The target was a YhzD-like protein from Bacillales.

Target sequence, whose residues carry no prefix: MEELETVYVIETLEDLYVVEDEVFEGKVLDGVLELATQFNSRREANDFLAEMSEAGISGKIKEAKIFIKVMK

Starting antibody Fv, with heavy (H:) and light (L:) chains each numbered sequentially: VH: QVQLVQSGAEVKKPGASVKVSCKAFGYTFTDYYIHWVRQAPGQGLEWVGWINPEKGKTNYAQKFQGRVTMTRDTSISTAYMELSRLRSDDTAVYYCARMIQDTRTLDIWGQGTMVTVSS VL: DIQMTQSPSSVSASVGDRVTIACRASESIRRFLNWYQQRPGKAPQLLIYAASKLQSGVPSRFSGSGSGTDFTLTINSLQPEDFATYYCQQAYSKDFTFGGGTKLEIK

Predicted starting complex, target first:
């Protein structure tokens, strides 16, 4: 059985994404999708992107689907 | 050539302290966290902690809290790990490793430093 | 701390075999799971990061899968150089932890 969840991510370059690293402090702007910061709404992603843009960093918001597979 | 070179083997008695050094070559030392990982003879890998060389901030595994101190000297691109009140079960090879933050991986490891604690 | 449990602790196999190694986290680590190979007398080397991404230079016979708590390393068509010890490691929290290791021995 699969369960879909929709989240939003910020793409900075082809197949590279924003990873906000609160654990090791700082931003990673060329992280892989599997590690990308997940936003629950497009508005939250837009707010984050606006802050990035003030620092001179640009990106595109992408919708991402999360799938769950129950293995038996 | 990117590499981490560690200090030589140490033999210590119980109750003593040991300080292992890890010198970085071929990259900007302050740009990457340094982790310390140990391995007792015939055993698995055990994470000890990390240091942020730029800021000196550290984080230690709970098992080592109060006995381990990690420091660095940025002028010579060197990280240090000091372990106090040594016991025989601290006998291990101690590794330093550089972390790539983007992937949170330990991509370059030192050659290891054998620390032997015997009565 | 997040505990990492590997199984089996050792496996005996022949060149050409397919081997599967399991790793379980005590709580969800999403895909923050790395695999390392350690040959005798050597420092560990990174094989796989983000559960399934191969490090540069790692042969395609290695693959990783899983998310959340259950992860698998698979080696297809074992080669002589693959006889080593394998460790999973979570990179989700600020306190990294390693699995106990799986020693892969020649049969």
């Amino acid at each position: 059985m699969e369960e879909l969840e929709t989240v939003y991510v910020i793409e900075t370059l082809e197949d590279l994404y924003v990873v906000e690293d609160e654990v090791f402090e700082g931003k990673v702007l060329d992280g892989v999708l599997e590690l990308a910061t997940q936003f629950n709404s497009r508005r939250e992603a837009n707010d984050f992107l606006a802050e990035m843009s003030e620092a001179g960093i640009s990106g595109k918001i992408k919708e991402a689907k999360i799938f769950i597979k129950v293995m038996k | 050539q990117v590499q981490l070179v560690q200090s030589g083997a140490e033999v210590k008695k119980p109750g003593a302290s040991v300080k292992v050094s890890c010198k970085a070559f071929g990259y900007t030392f302050t740009d990457y966290y340094i982790h310390w990982v140990r391995q007792a003879p015939g055993q698995g890998l055990e994470w000890v902690g990390w240091i942020n060389p730029e800021k000196g901030k550290t984080n230690y595994a709970q098992k080592f809290q109060g006995r381990v101190t990690m420091t660095r000297d940025t002028s010579i691109s060197t990280a240090y790990m000091e372990l106090s009140r040594l016991r025989s079960d601290d006998t291990a090879v101690y590794y330093c490793a550089r972390m790539i933050q983007d992937t949170r991986t330990l991509d370059i490891w030192g050659q290891g430093t054998m620390v032997t604690v015997s009565s | 701390d997040i505990q990492m449990t590997q199984s089996p602790s050792s496996v005996s196999a022949s060149v050409g075999d397919r081997v599967t190694i399991a790793c379980r986290a005590s709580e969800s680590i999403r895909r923050f799971l790395n695999w390392y190979q350690q040959r005798p007398g050597k420092a560990p080397q990174l094989l796989i990061y983000a559960a399934s991404k191969l490090q540069s230079g790692v042969p395609s016979r290695f693959s990783g899968s899983g998310s959340g708590t259950d992860f698998t390393l698979t080696i297809n068509s074992l080669q002589p150089e693959d006889f080593a010890t394998y460790y999973c490691q979570q990179a989700y929290s600020k306190d990294f932890t390693f699995g106990g290791g799986t020693k892969l021995e020649i049969k």

Every structure here was predicted, and every outcome came from a computed assessment of the interface rather than a measurement.

## Candidate 1: H:R104M

With H:R104M in place, the binder was predicted to hold the target more loosely. The swap removed a positive charge from CDR-H3, but neither version could be placed reliably on the target, so contacts offered no explanation. The starting design remained the running best.

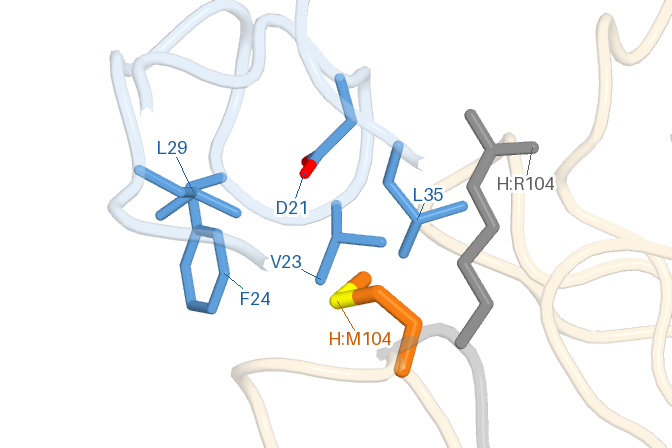
H:R104M near Asp21, Val23 and Phe24, with the old side chain gray, the new one orange and target residues blue. Here and below, any dashes link polar atoms that lie close in one sampled model; the text goes by what most predictions agree on, which may be fewer bonds.

## Candidate 2: H:D102L

H:D102L greatly improved predicted binding and became the running best. The binder now settled into a defined pose. In CDR-H3, H:Leu102 lay against Lys27, Val28, Leu29, Phe48, Met52 and Ile57, and formed a backbone-to-backbone hydrogen bond with Leu29. This largely hydrophobic pocket probably suited leucine far better than aspartate, whose charge is costly to bury.

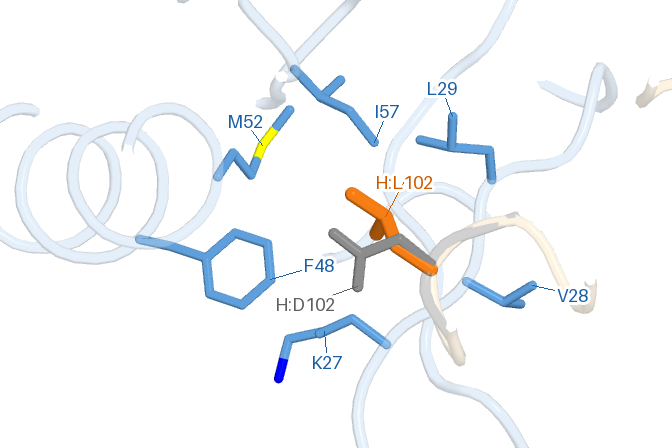
H:D102L among Leu29, Phe48, Met52 and Ile57, with the old binder overlaid on the new pose.

## Candidate 3: H:L102F + H:R104A + L:R31W

Swapped into the running best, H:L102F + H:R104A + L:R31W severely impaired modelled binding. No reliable pose remained. Besides replacing the pocket leucine, the swaps removed H:Arg104, which had paired with Asp21 and rested on Val23, Phe24 and Val28, and L:Arg31, which had held Asp15 by a salt bridge and a hydrogen bond. Any of these losses could have mattered.

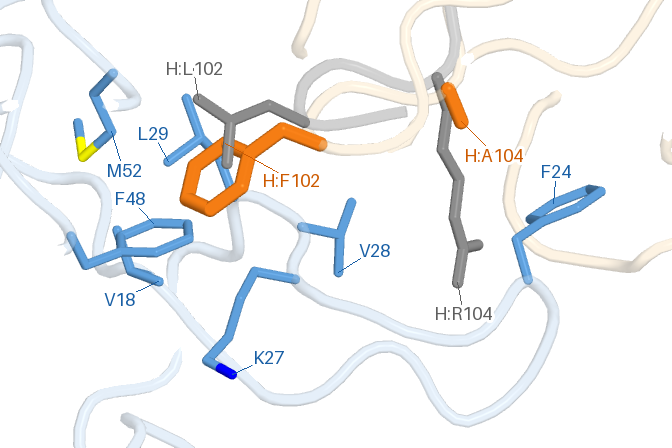
H:L102F + H:R104A overlaid on the earlier pose, near Phe24, Val28 and Phe48.

## Candidate 4: H:L102Q

Once H:L102Q was introduced, the binder was expected to bind much more loosely. Glutamine kept the backbone hydrogen bond to Leu29 but lost leucine's packing. The backbone bond was apparently insufficient without a side chain filling the hydrophobic pocket.

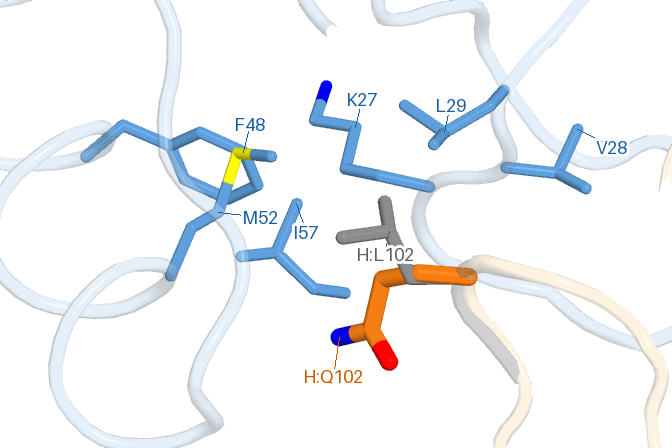
H:L102Q beside Leu29, Phe48, Met52 and Ile57.

## Candidate 5: H:W50V + H:L102M

H:W50V + H:L102M sharply weakened predicted binding. In CDR-H2, the small valine lost the contact that tryptophan had made with Phe24. Methionine retained Leu29, Phe48 and Ile57 but gave up Lys27, Val28 and Met52, and light-chain contacts with Leu13 also disappeared. The two swaps' effects could not be separated.

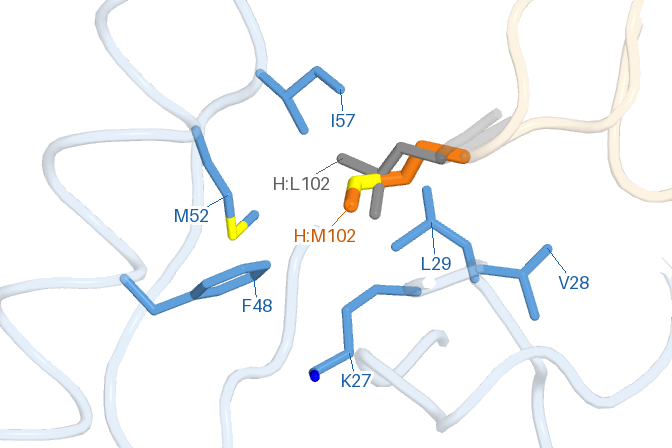
H:L102M among Val28, Leu29, Phe48 and Met52.

## Candidate 6: H:L102Y + L:A91S

Applied to the running best, H:L102Y + L:A91S boosted computed binding, and both swaps were carried forward. Tyrosine kept the Leu29 backbone bond and most of the pocket, trading Val28 for Ala55. Position L:91, in CDR-L3, made no lasting target contact before or after. The ring's longer reach was a plausible cause, though an indirect contribution from serine remained possible.

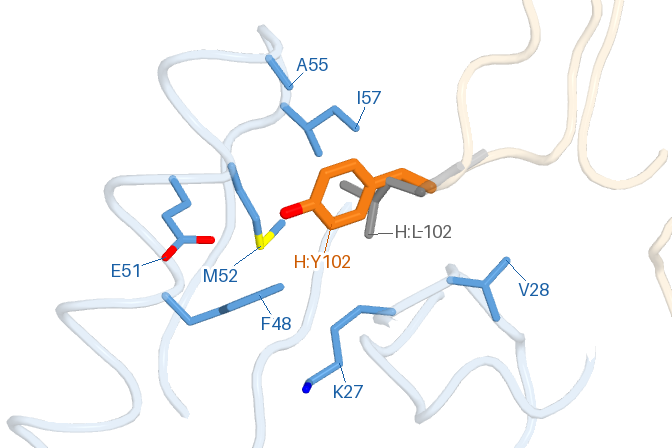
H:L102Y near Phe48, Met52, Ala55 and Ile57.

## Candidate 7: H:Q101E

With H:Q101E, the binder was predicted to bind about as before, and the swap was not kept. This CDR-H3 glutamine had leaned on Phe24 and hydrogen-bonded to the backbones of Phe24 and Glu25. Glutamate only grazed Asp21, Lys27 and Val28, suggesting that those bonds were dispensable.

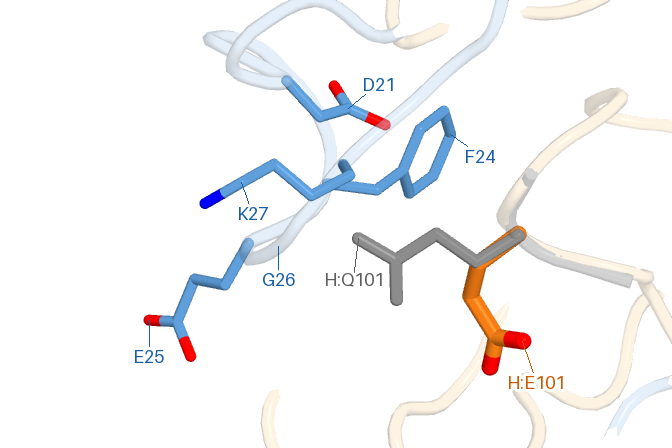
H:Q101E beside Asp21, Phe24 and Glu25.

## Candidate 8: H:Y33D + H:R104W + L:R31Y

H:Y33D + H:R104W + L:R31Y greatly weakened modelled binding. The pose became uncertain. In CDR-H1, H:Tyr33 had packed against Phe24 and bonded to its backbone, while the arginines had paired with Asp21 and Asp15. Removing positive charges and adding a negative one probably suited this acidic surface poorly, although no swap was isolated.

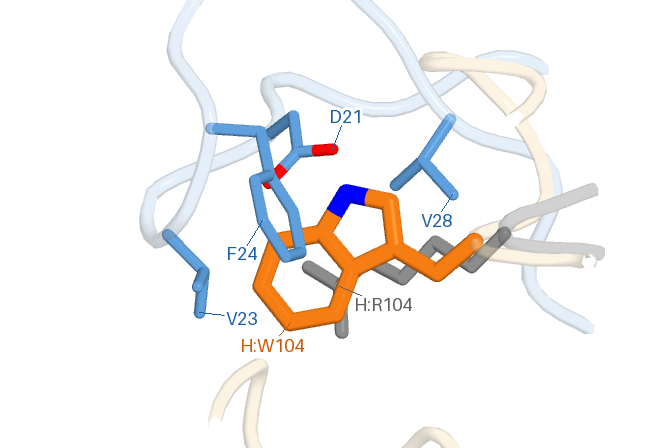
H:R104W overlaid on the earlier pose, near Asp21, Val23, Phe24 and Val28.

## Candidate 9: L:F32K

Introduced into the running best, L:F32K badly impaired predicted binding. The CDR-L1 phenylalanine had rested against Asp30, and with lysine the binder had no dependable placement. A positive charge beside an aspartate might have looked attractive, but the ring's packing, or its support of the loop, seemed to matter more.

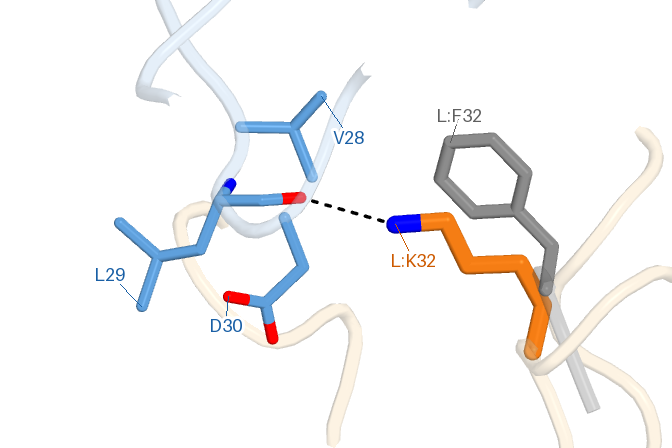
L:F32K beside Val28, Leu29 and Asp30.

## Candidate 10: H:Q101H + L:R30Y + L:K53T

Carrying H:Q101H + L:R30Y + L:K53T, the binder was expected to bind far more loosely. Histidine stayed against Phe24 and hydrogen-bonded to Asp21 and the backbones of Glu25 and Lys27. However, L:Tyr30 lost arginine's salt bridge to Asp30, and L:Thr53 touched Glu14 where lysine had engaged Leu13, Asp15 and Leu16. L:Arg31 also released Asp15, and L:Tyr49 left Leu13. These light-chain losses probably outweighed any gains.

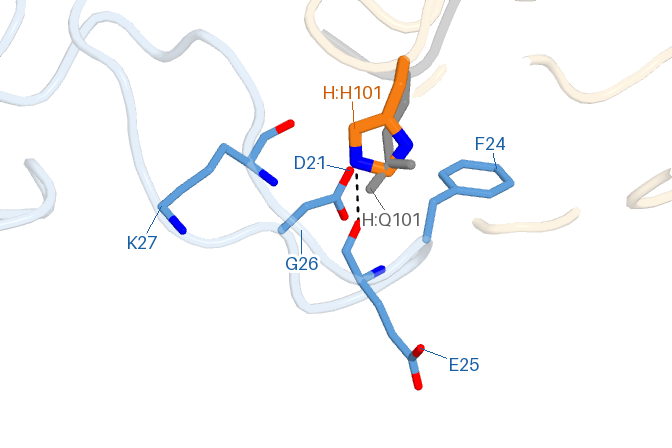
H:Q101H near Asp21, Phe24, Glu25 and Lys27.

## Candidate 11: L:A50L

L:A50L had essentially no effect on computed binding and was set aside. The CDR-L2 alanine had only brushed Leu16, whereas leucine packed against Leu16 and Leu29, and L:Phe32 additionally reached Val28. Extra contact did not guarantee a gain.

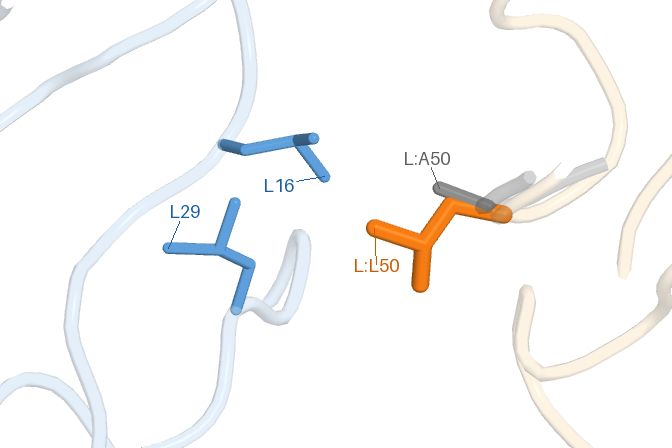
L:A50L beside Leu16 and Leu29.

## Candidate 12: H:Q101R

Swapped into the running best, H:Q101R left predicted binding about the same and was not retained. Arginine gave up glutamine's contacts with Phe24 and Glu25 and merely skimmed Asp21, Lys27 and Val28, while L:Phe32 picked up Val28. Either charge was thus tolerated here.

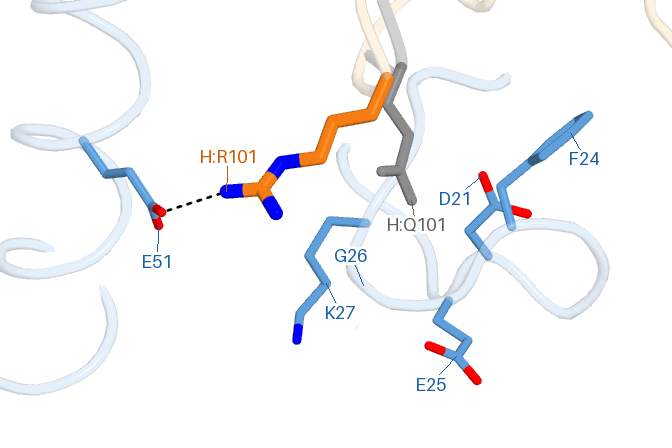
H:Q101R near Asp21, Phe24, Glu25 and Lys27.

## Candidate 13: L:Y49Q

Once L:Y49Q was made, the modelled binder held the target more loosely. This framework tyrosine had lain against Leu13, and glutamine found no stable partner. L:Arg31 shifted toward Glu14 and Leu16, and both it and L:Lys53 lost their salt bridges to Asp15. The ring may therefore have helped position its charged neighbours.

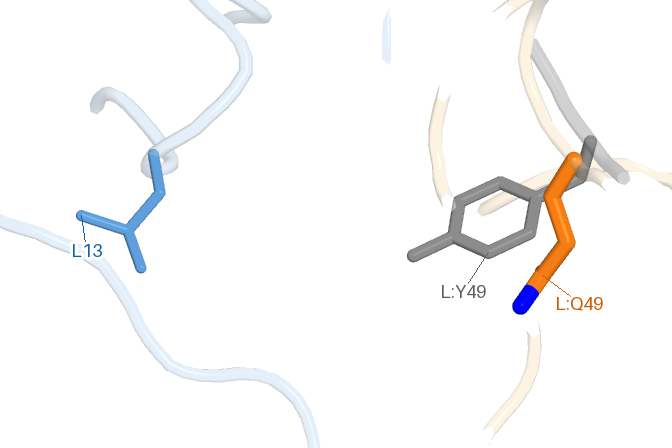
L:Y49Q beside Leu13.

## Candidate 14: H:Q101Y

H:Q101Y strongly weakened predicted binding. Tyrosine lost glutamine's hold on Phe24 and Glu25, making only glancing contact with Asp21, Lys27, Val28 and Ala55. Glutamate and arginine had lost the same interactions harmlessly, so the contacts did not explain the drop. The large, rigid ring may have been harder to accommodate.

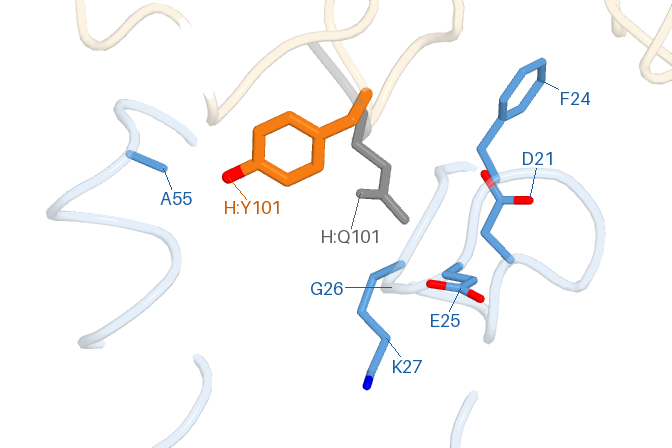
H:Q101Y near Asp21, Phe24, Lys27 and Ala55.

## Candidate 15: H:M99F + H:Y102F + H:R104M

Added to the running best, H:M99F + H:Y102F + H:R104M severely impaired computed binding. No trustworthy pose emerged. The swaps replaced a methionine that had touched Phe24, removed the pocket tyrosine's hydroxyl and eliminated the charge facing Asp21. Every candidate lacking H:Arg104 had fared worse, making its loss a suspect, though not a proven cause here.

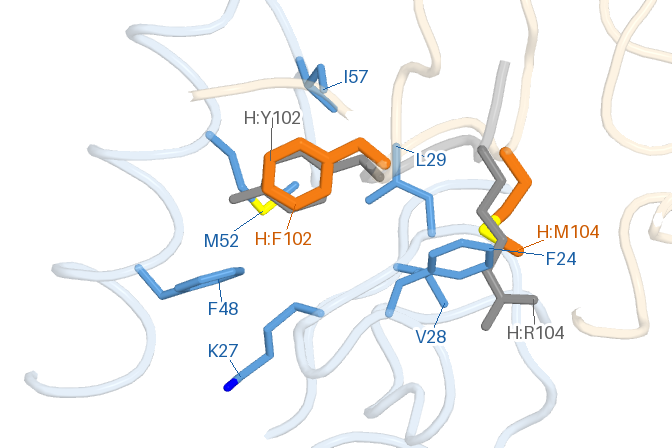
H:Y102F + H:R104M near Phe24, Val28, Leu29 and Phe48.

## Candidate 16: H:D31K + H:Y102L + H:T103L

With H:D31K + H:Y102L + H:T103L, the binder was predicted to bind more tightly, and it became the running best. In CDR-H1, H:Lys31 formed a salt bridge with Glu54, where aspartate had lacked a steady partner. H:Leu102 stayed in the pocket, regaining Val28 while losing Lys27 and Ala55. H:Leu103 packed against Leu29 and Ile57, whereas threonine had scarcely reached Leu29. Both the charge pair and the wider hydrophobic coverage could have helped.

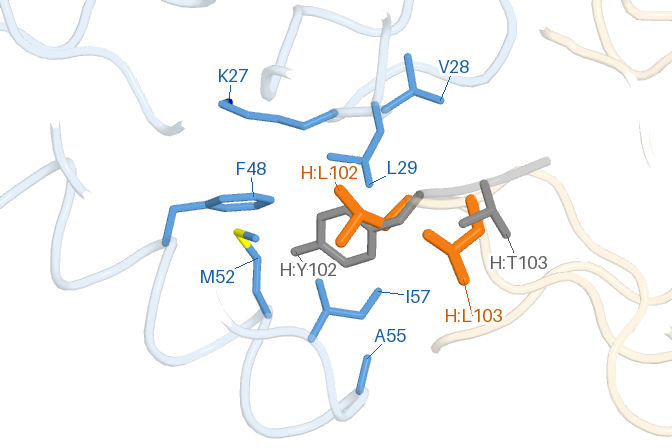
H:Y102L + H:T103L among Leu29, Phe48, Met52 and Ile57.

## Candidate 17: H:L102Y + L:F32S + L:F96P

H:L102Y + L:F32S + L:F96P greatly weakened modelled binding. Tyrosine again occupied the pocket, exchanging Val28 for Ala55. L:Ser32 lost the packing against Asp30, and L:Pro96, in CDR-L3, lost that against Phe24. Since tyrosine had been accommodated earlier, removal of the light-chain rings was the likelier cause.

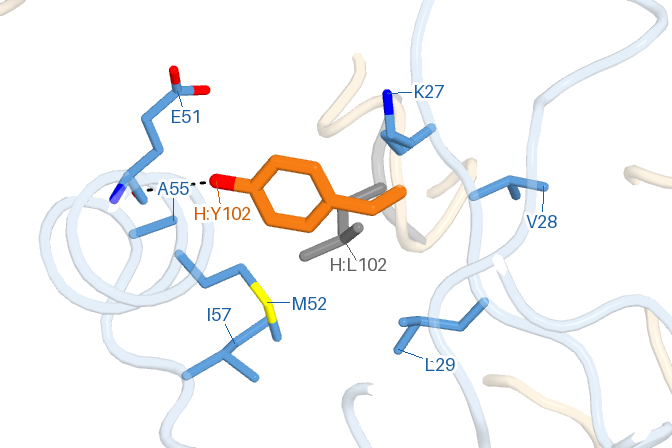
H:L102Y near Leu29, Met52, Ala55 and Ile57.

## What the predictions favored

The best design overall was candidate 16, which differed from the start by H:D31K + H:D102L + H:T103L + L:A91S. Its predicted binding was far better than the start's, with moderate confidence in the modelled interface.

Final sequence: VH: QVQLVQSGAEVKKPGASVKVSCKAFGYTFTKYYIHWVRQAPGQGLEWVGWINPEKGKTNYAQKFQGRVTMTRDTSISTAYMELSRLRSDDTAVYYCARMIQLLRTLDIWGQGTMVTVSS VL: DIQMTQSPSSVSASVGDRVTIACRASESIRRFLNWYQQRPGKAPQLLIYAASKLQSGVPSRFSGSGSGTDFTLTINSLQPEDFATYYCQQSYSKDFTFGGGTKLEIK

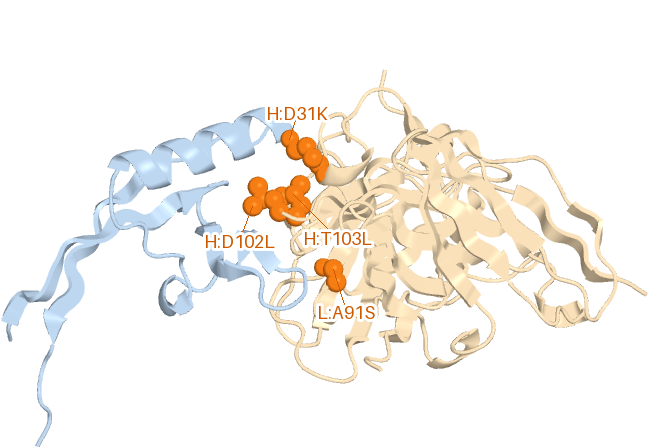
The whole final complex, with the target pale blue, the binder pale orange and side chains that differ from the start as orange spheres.

Above all, the predictions favored leucine or tyrosine at H:102, in the pocket lined by Leu29, Phe48, Met52 and Ile57. The best design extended that packing with H:Leu103 and surrounded Phe24 with the aromatic or hydrophobic H:Tyr33, H:Trp50, H:Met99 and L:Phe96. Single swaps also supported keeping the rings of L:Phe32 against Asp30 and L:Tyr49 against Leu13.

Around this core, the favored designs met acidic residues with positive charges: H:Arg104 at Asp21, L:Arg30 at Asp30, L:Arg31 and L:Lys53 at Asp15, and H:Lys31 at Glu54. Most of that evidence came from combined swaps. Position H:101 accepted flexible glutamine, glutamate or arginine.

The predictions argued against aspartate or glutamine at H:102, tyrosine at H:101, replacing the rings outside the pocket with small or polar side chains, and stripping away the positive charges that faced the target's acidic residues.